Reading a nanobody interface with a PEGA domain

The starting design is a 117-residue nanobody that sits against the strands and neighbouring loops of a PEGA domain-containing protein from a marine sediment metagenome. Every structure here is a prediction, and every binding outcome is inferred from those structures without any measurement.

Target sequence: MPVTTTKIVPFLEKAELSVNTTPVKGDVAIDGKRWGKAPLLGQFAAGSYEISFGAVEGYDSPGPERVTLRAGVLIGVTAEYKGAEERRLRVRYA

Starting nanobody: QVQLQESGGGLVQAGGSLRLSCAASGSISSSWLVGWYRQAPGKQRELVAVIQGGDAMYADSVKGRFTISRDNAKNTVYLQMDSLRPEDTAVYYCNAFNNRNYLEAYWGQGTQVTVSS

Predicted starting complex, target first:
């Protein structure tokens, strides 16, 4: 019997990303392109992305985060703004 | 650890309403993303709505028509679907995703929603 070769058809199944911020809602950019104000939900091609956060008056912004998105997987990022007089502690949930 | 059970699907005429329920057994932190996906025949599964704490997020195709909510006392997430259209016809799946452990996700078995014209 001939061997049946399974064709691996390259297809791009988009990854899903949720970005939220606490205790205030900040602007979010992906690879330097403004996406919108948190909370946000969207689809992206699989790959590595840098998430950055805009300023909110009275708060220190969280630093940027790099995430790797995989097709069929939802990645959730929650970033914390600290009040301007607080020592900032940024915790990435994973 | 967590089991999800959907209910509330059925047949409804266009313009009608349905409320889907997703009852969870086991602990789900307020930081988890809990929501609904749907899959129509011949299409890829798509995210419909997700709630994290008190923050609801929606796909553009359902904004203004669907409302996700969470009842923590009943450990249940709801999807209120109003102004239903035939293109909303799909199997709807509940999902709970632990964003502290990106590999920890739970799915229900699905409930059929059919919207007739």
């Amino acid at each position: 019997m001939p061997v049946t070769t399974t064709k691996i058809v390259p297809f791009l199944e988009k990854a899903e990303l949720s970005v939220n911020t606490t205790p205030v809602k900040g602007d979010v950019a992906i690879d330097g392109k403004r996406w919108g104000k948190a909370p946000l939900l969207g689809q992206f091609a699989a790959g590595s992305y840098e998430i950055s956060f805009g300023a909110v008056e009275g708060y220190d912004s969280p630093g940027p985060e790099r995430v790797t998105l995989r097709a069929g997987v939802l990645i959730g990022v929650t970033a914390e703004y600290k009040g301007a007089e607080e020592r900032r502690l940024r915790v990435r949930y994973a | 650890q967590v089991q999800l059970q959907e209910s509330g699907g059925g047949l409804v005429q266009a313009g009608g309403s349905l409320r889907l329920s997703c009852a969870a057994s086991g602990s789900i932190s307020s930081s988890w993303l809990v929501g609904w996906y749907r899959q129509a025949p011949g299409k890829q599964r798509e995210l419909v709505a997700v709630i994290q704490g008190g923050d609801a997020m929606y796909a553009d195709s359902v904004k203004g028509r669907f409302t996700i909510s969470r009842d923590n006392a009943k450990n249940t997430v709801y999807l209120q679907m109003d102004s239903l259209r035939p293109e909303d016809t799909a199997v709807y799946y509940c999902n709970a995703f632990n964003n502290r452990n990106y590999l920890e996700a739970y799915w229900g078995q699905g409930t059929q929603v059919t919207v007739s014209s």

Residues are numbered sequentially along each chain, not by an antibody scheme. In the binder's CDR2, Gln52 hydrogen bonds to target Thr78, while Asp55 hydrogen bonds to target Asn20, forms a salt bridge with Lys25 and rests on Pro39. Binder Leu47, Val50 and Met57 gather around target Leu41, and framework Tyr37 hydrogen bonds to target Glu16. Binder Leu33 and Phe97 meet target Leu74, and Asn99 and Tyr102 of CDR3 lie on target Gly76 and Ile75, respectively.

Each design edits the best one so far, called the reference, and is compared with it. All edits are in the binder.

Problem. What does Gln52Leu do in CDR2?

Solution. Predicted affinity falls. Leucine cannot make glutamine's hydrogen bond to target Thr78, and the design finds no reliable placement. This position probably needs a polar group.

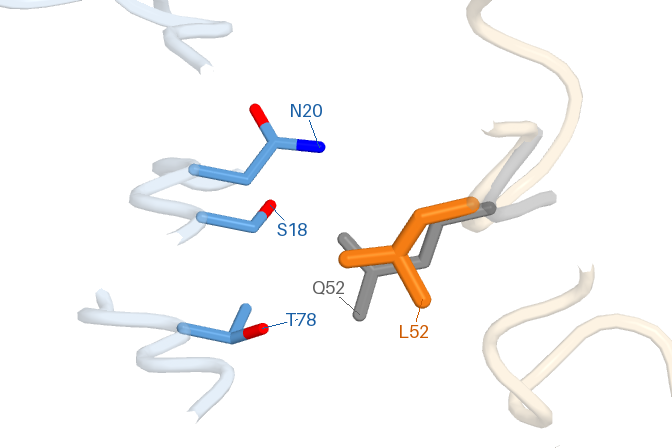
Gln52Leu, overlaid on the reference pose near target Ser18, Asn20 and Thr78, with the old side chain gray, the new one orange and target residues blue. Only one of the repeated predictions is pictured each time, with dashes for its possible hydrogen bonds; the text counts only contacts that most of the models share.

Problem. How does Leu33Ile/Arg100Gln/Tyr102Lys compare?

Solution. Predicted affinity is about the same, so the reference stays. Ile33 only grazes target Leu74, where leucine packed, along with Ser18 and Gly76. Lys102 trades tyrosine's contact with target Ile75 for a hydrogen bond to the Gly76 backbone, and neither residue at 100 holds a contact. Gains and losses may cancel.

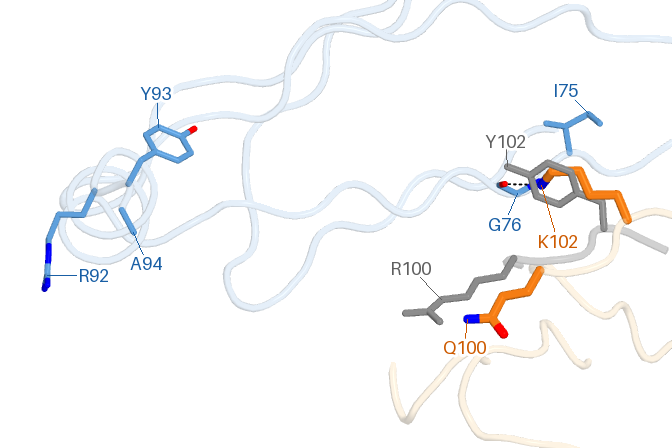
Tyr102Lys and Arg100Gln, with target Ile75, Gly76 and Arg92 to Ala94.

Problem. What follows from Gln52His?

Solution. This is expected to be a much stronger binder, and it becomes the reference. In a shifted pose, His52 keeps the hydrogen bond to target Thr78, adds one to Ser18 and makes a backbone hydrogen bond with Asn20. It also packs against target Ser18, Val19, Asn20, Gly76 and Val77. A flat ring with polar nitrogens seems well suited to lying across these strands while reaching their hydroxyl groups.

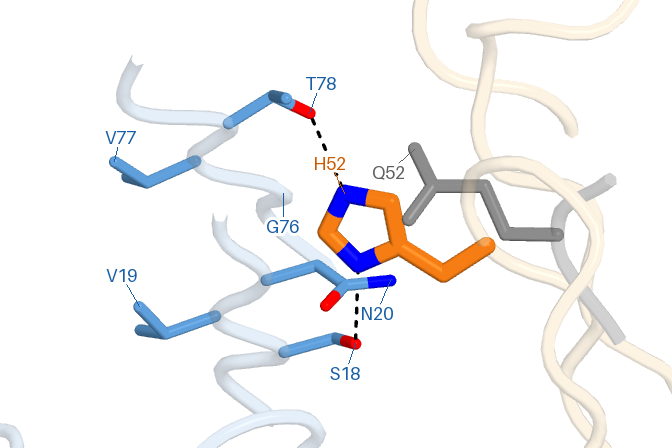
Gln52His, with target Ser18 to Asn20 and Gly76 to Thr78.

Problem. What about Leu33Ile alone, in CDR1?

Solution. Predicted affinity holds steady, and the edit is not kept. Leucine touched target Ser18 and Leu74; isoleucine touches Gly76 instead, while binder Val50 picks up Leu74. An aliphatic side chain of the same size appears to serve equally well.

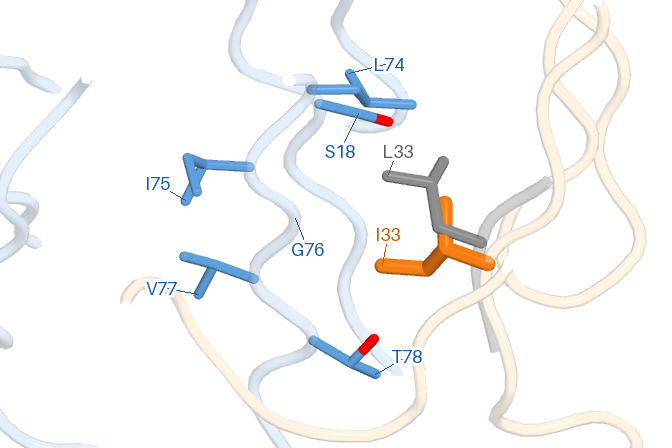
Leu33Ile, with target Ser18 and Leu74 to Thr78.

Problem. Nearby, what is the effect of Gly35Ile?

Solution. The design is expected to be a weaker binder. Glycine had no lasting contact, and isoleucine reaches target Leu74, but the pose moves. The added bulk may displace the binder from a better fit.

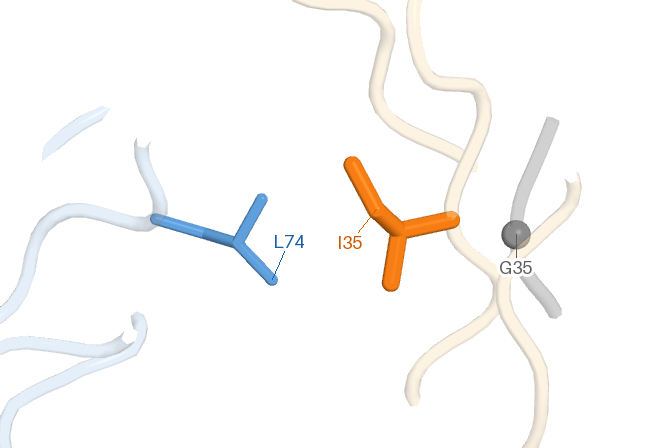
Gly35Ile, with target Leu74.

Problem. And Gly53Leu, in CDR2?

Solution. Predicted affinity rises, making this the reference. Glycine only brushed target Asn20, whereas leucine lies against Asn20, Thr22 and Thr78. Threonines carry methyl groups, so this polar-looking patch plausibly welcomes a hydrophobic neighbour. The pose also adjusts, and binder Arg100 gains a salt bridge to target Glu65.

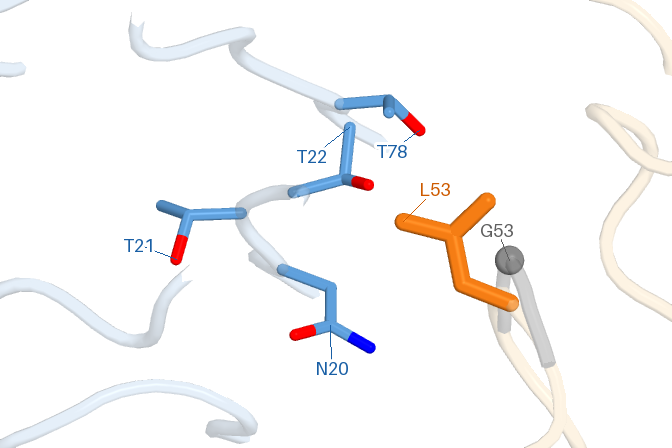
Gly53Leu, with target Asn20, Thr21, Thr22 and Thr78.

Problem. How does His52Glu/Phe97Leu/Arg100Leu fare?

Solution. Predicted affinity falls sharply. Glu52 hydrogen bonds to target Asn20 and Thr78 but lacks histidine's broad packing, and Leu100 cannot pair with target Glu65. As the pose shifts, binder Val50 leaves target Leu41 and binder Leu53 leaves Asn20 and Thr78. Closer contact of Leu97 with target Leu74, and a new one between binder Arg45 and target Phe11, do not compensate. No single edit can be blamed.

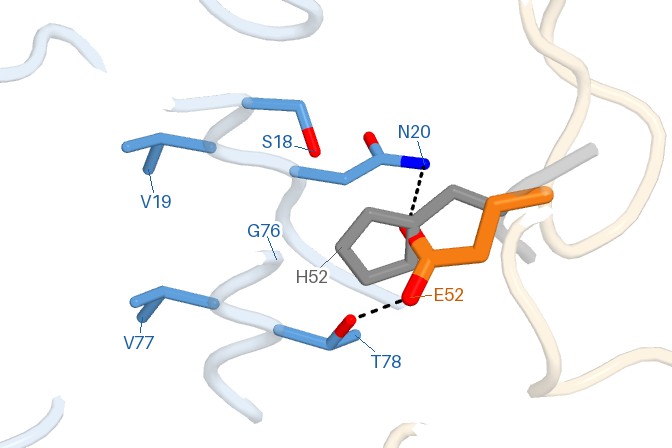
His52Glu, with target Ser18 to Asn20 and Gly76 to Thr78.

Problem. What happens with Val50Tyr/His52Thr/Arg100Ile?

Solution. A much weaker binder is expected, with no dependable pose. Tyrosine may crowd target Leu41 where valine fitted, threonine is probably too short to cover histidine's patch, and isoleucine cannot form a salt bridge. These possibilities cannot be separated here.

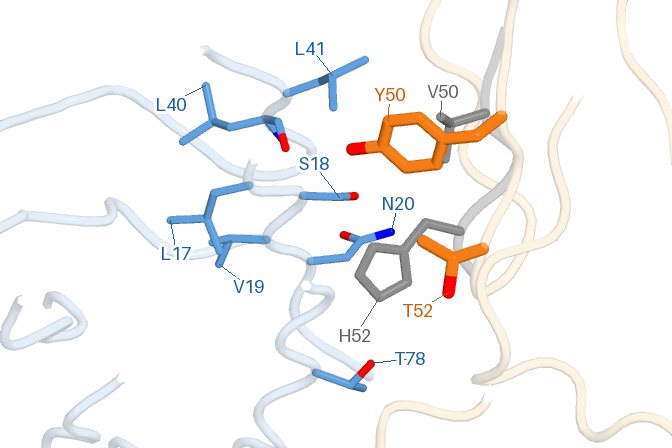
His52Thr and Val50Tyr, overlaid on the reference pose near target Leu17 to Asn20, Leu40, Leu41 and Thr78.

Problem. In CDR3, what does Asn99Pro do?

Solution. Predicted affinity drops steeply. Asn99 has no persistent contact in the reference, and proline only skims target Gly76, while binder Arg100 loses its salt bridge to target Glu65. Proline restricts the backbone, which may strain the loop in this sequence context.

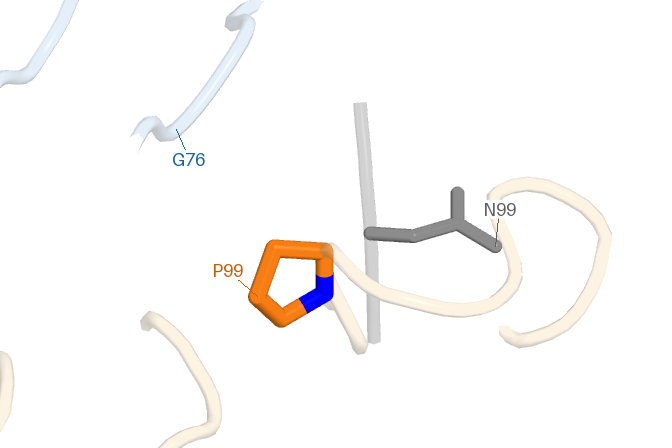
Asn99Pro, with target Gly76.

Problem. What comes of Leu33Tyr?

Solution. It is expected to bind much more weakly. Tyrosine lies on target Ser18 and Gly76 instead of Leu74, the pose changes, and binder His52 loses its hold on target Ser18 and Val19. The large ring seems to intrude on histidine's space.

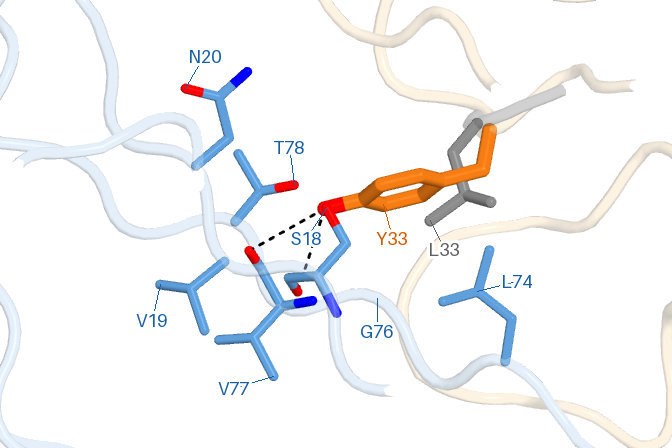
Leu33Tyr, with target Ser18 to Asn20, Leu74 and Gly76 to Thr78.

Problem. Where does Ser31Phe/Leu33Phe/Arg100Asp land?

Solution. Predicted affinity falls. Phe31 reaches target Thr78, where serine had no contact, but Phe33 moves from target Leu74 to Gly76, and Asp100 forfeits the Glu65 salt bridge. In the altered pose, binder His52 gains packing on target Thr78 but loses Ser18, and binder Val50 loses target Leu41. This resembles the tyrosine result, though the ring at 33 is not isolated.

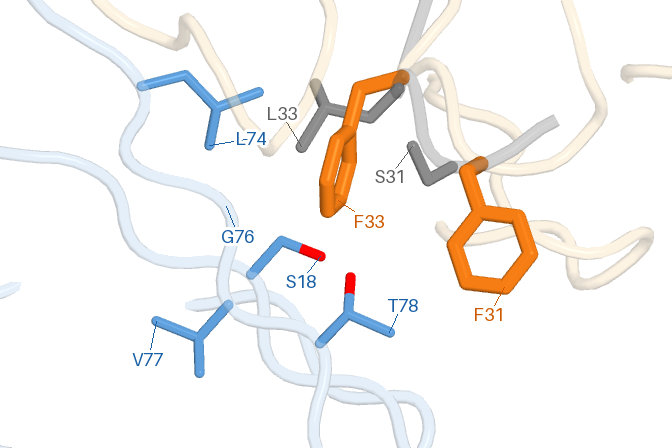
Leu33Phe and Ser31Phe, with target Ser18, Leu74 and Gly76 to Thr78.

Problem. How about Ser31Thr/Leu33Lys/Asn101Leu?

Solution. Predicted affinity is far lower, and no convincing pose emerges. Binder Ser31 and Asn101 had no stable contacts to lose, so a charge placed against hydrophobic target Leu74 is the likeliest, though unproven, cause.

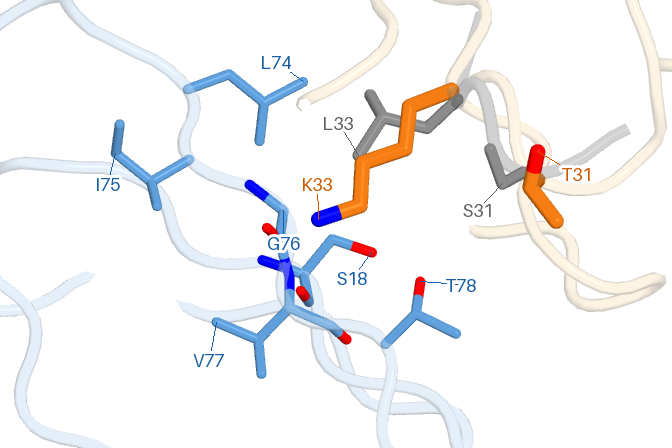
Leu33Lys and Ser31Thr, overlaid on the reference pose near target Ser18 and Leu74 to Thr78.

Problem. What does the smaller side chain of Leu33Ser bring?

Solution. The design is expected to be a much weaker binder. Serine gives up target Leu74 and finds no replacement. The binder shifts, and His52 loses target Ser18 and Val19, despite new packing of His52 on target Thr78 and of binder Asn99 on target Gly76. A medium-sized aliphatic residue at 33 apparently helps keep histidine seated.

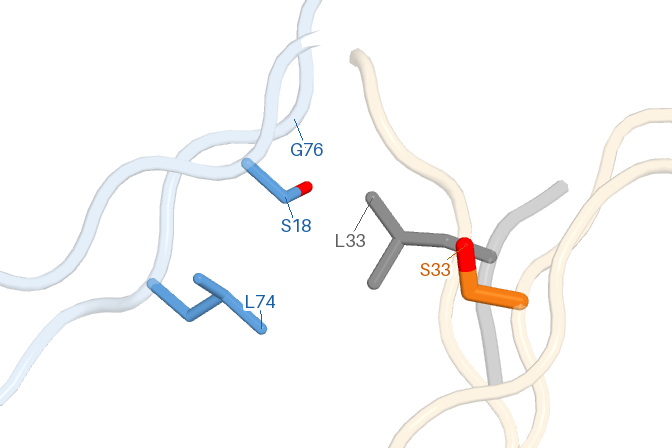
Leu33Ser, with target Ser18, Leu74 and Gly76.

Problem. With Leu53 present, what does His52Gln do?

Solution. Predicted affinity falls a long way. Glutamine keeps the hydrogen bond to target Thr78 and the backbone bond with Asn20, but loses the Ser18 bond and the ring's packing. The pose moves, pulling binder Leu33 off target Leu74 and binder Leu53 off Asn20 and Thr78. New hydrogen bonds from binder Asn99 and Tyr102, to target Thr78 and the Gly76 backbone, do not make up for it.

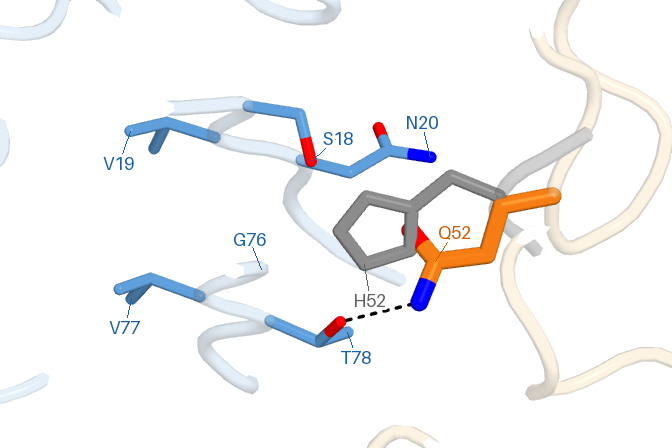
His52Gln, with target Ser18 to Asn20 and Gly76 to Thr78.

Problem. What results from Phe97Gln/Asn99Pro/Tyr102Pro in CDR3?

Solution. This is expected to be a stronger binder, and it becomes the reference. Gln97 hydrogen bonds to the backbone of target Leu74, which phenylalanine hardly touched. Pro99 now rests on target Gly76, and Pro102 on Ile75, where tyrosine had lain on Val73. Binder Arg100 again loses its salt bridge, so that bridge is dispensable. Asn99Pro lowered predicted affinity alone, and its partners may give the loop a shape that accommodates it. The credit belongs to the set.

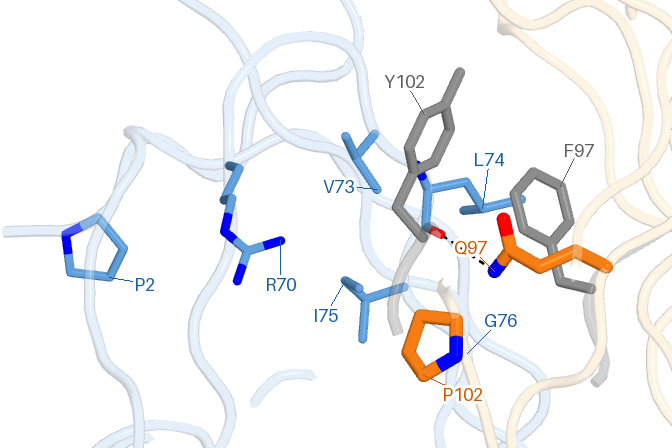
Tyr102Pro and Phe97Gln, with target Pro2, Arg70 and Val73 to Gly76.

Problem. In CDR2, what does Asp55Ile do?

Solution. Predicted affinity plunges, and the binder has no well-defined placement. Isoleucine can supply neither aspartate's hydrogen bond to target Asn20 nor its salt bridge to Lys25, which suggests that these anchor the loop.

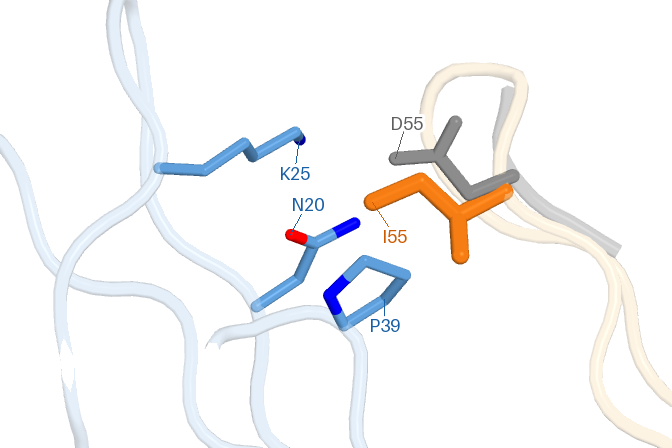
Asp55Ile, overlaid on the reference pose near target Asn20, Lys25 and Pro39.

Problem. What is the effect of Tyr58Leu, further along CDR2?

Solution. A much weaker binder is expected. Tyrosine only glances off target Leu41, and leucine keeps no contact. So small a change in contacts does not explain the result.

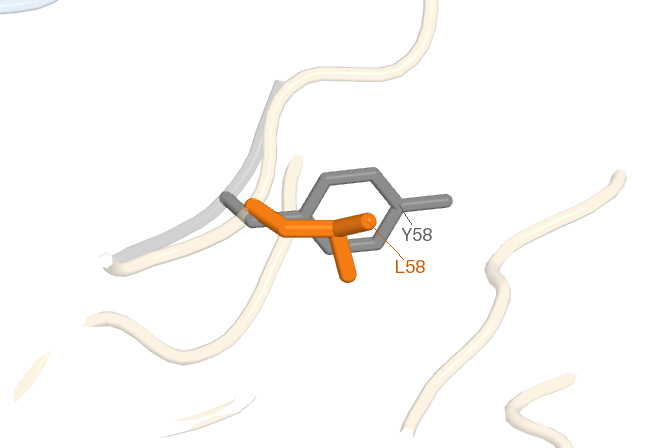
Tyr58Leu, with no target residue close enough to be drawn.

Problem. How does Val50Ala/Asp55Asn/Tyr58Glu compare?

Solution. Predicted affinity falls heavily, without a trustworthy pose. Alanine offers target Leu41 less surface than valine, asparagine lacks the charge that pairs with target Lys25, and glutamate replaces the tyrosine beside Leu41. Any of these could contribute.

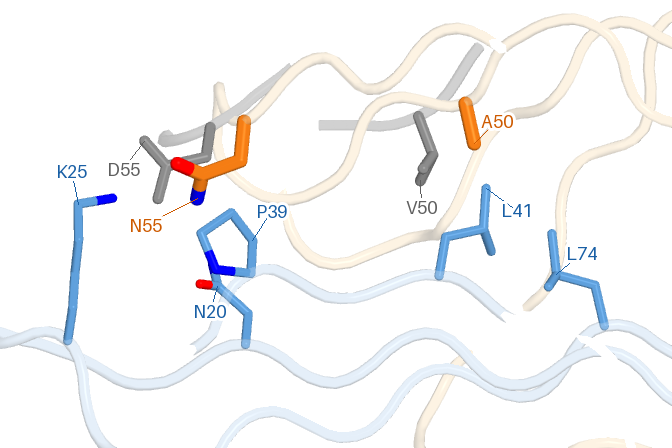
Asp55Asn and Val50Ala, with target Asn20, Lys25, Pro39, Leu41 and Leu74.

Problem. What happens with His52Gln/Leu53Phe/Gly54Ser?

Solution. Predicted affinity is essentially unchanged, and the reference stays. Gln52 hydrogen bonds to target Asn20 and Thr78 without histidine's packing, Phe53 retains only Thr78, and position 54 still makes no contact. Binder Pro99 also leaves target Gly76. These contacts do not explain why glutamine is tolerated now; the neighbouring edits or the revised CDR3 may compensate.

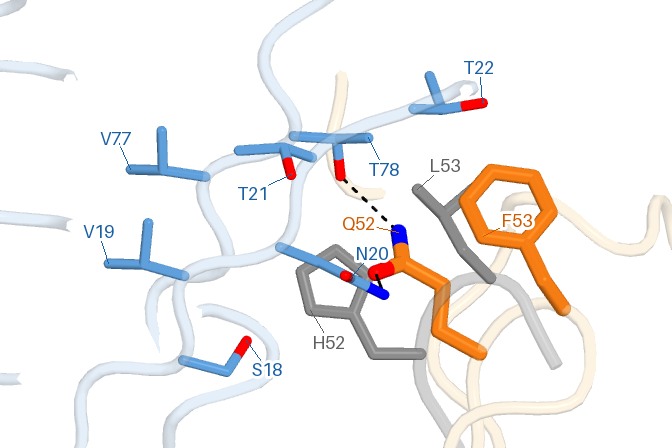
His52Gln and Leu53Phe, with target Ser18 to Thr22, Val77 and Thr78.

The best design overall carries Gln52His/Gly53Leu/Phe97Gln/Asn99Pro/Tyr102Pro. It has a confidently predicted interface and is expected to be a much stronger binder than the start.

Final nanobody: QVQLQESGGGLVQAGGSLRLSCAASGSISSSWLVGWYRQAPGKQRELVAVIHLGDAMYADSVKGRFTISRDNAKNTVYLQMDSLRPEDTAVYYCNAQNPRNPLEAYWGQGTQVTVSS

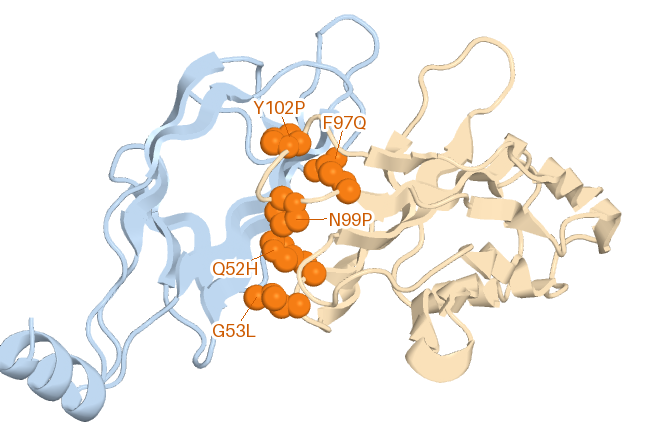
The whole final complex, with the target pale blue, the binder pale orange and side chains that differ from the start as orange spheres.

The predictions favor a binder anchored by CDR2. They prefer histidine at 52, packing and hydrogen bonding across target Ser18 to Asn20 and Gly76 to Thr78, although glutamine serves in one combination. Beside it they favor leucine at 53 over the target's threonines and aspartate at 55 facing target Asn20 and Lys25. Binder Leu47, Val50 and Met57 provide hydrophobic cover for target Leu41, and Tyr58 is best retained. Position 33 suits leucine or isoleucine near target Leu74, while Gln97, Pro99 and Pro102 work as a set along target Leu74 to Gly76.

The predictions disfavor aromatic, small polar or charged residues at 33, bulk at 35, a purely hydrophobic residue at 52, loss of the charge at 55, and proline at 99 without its partners.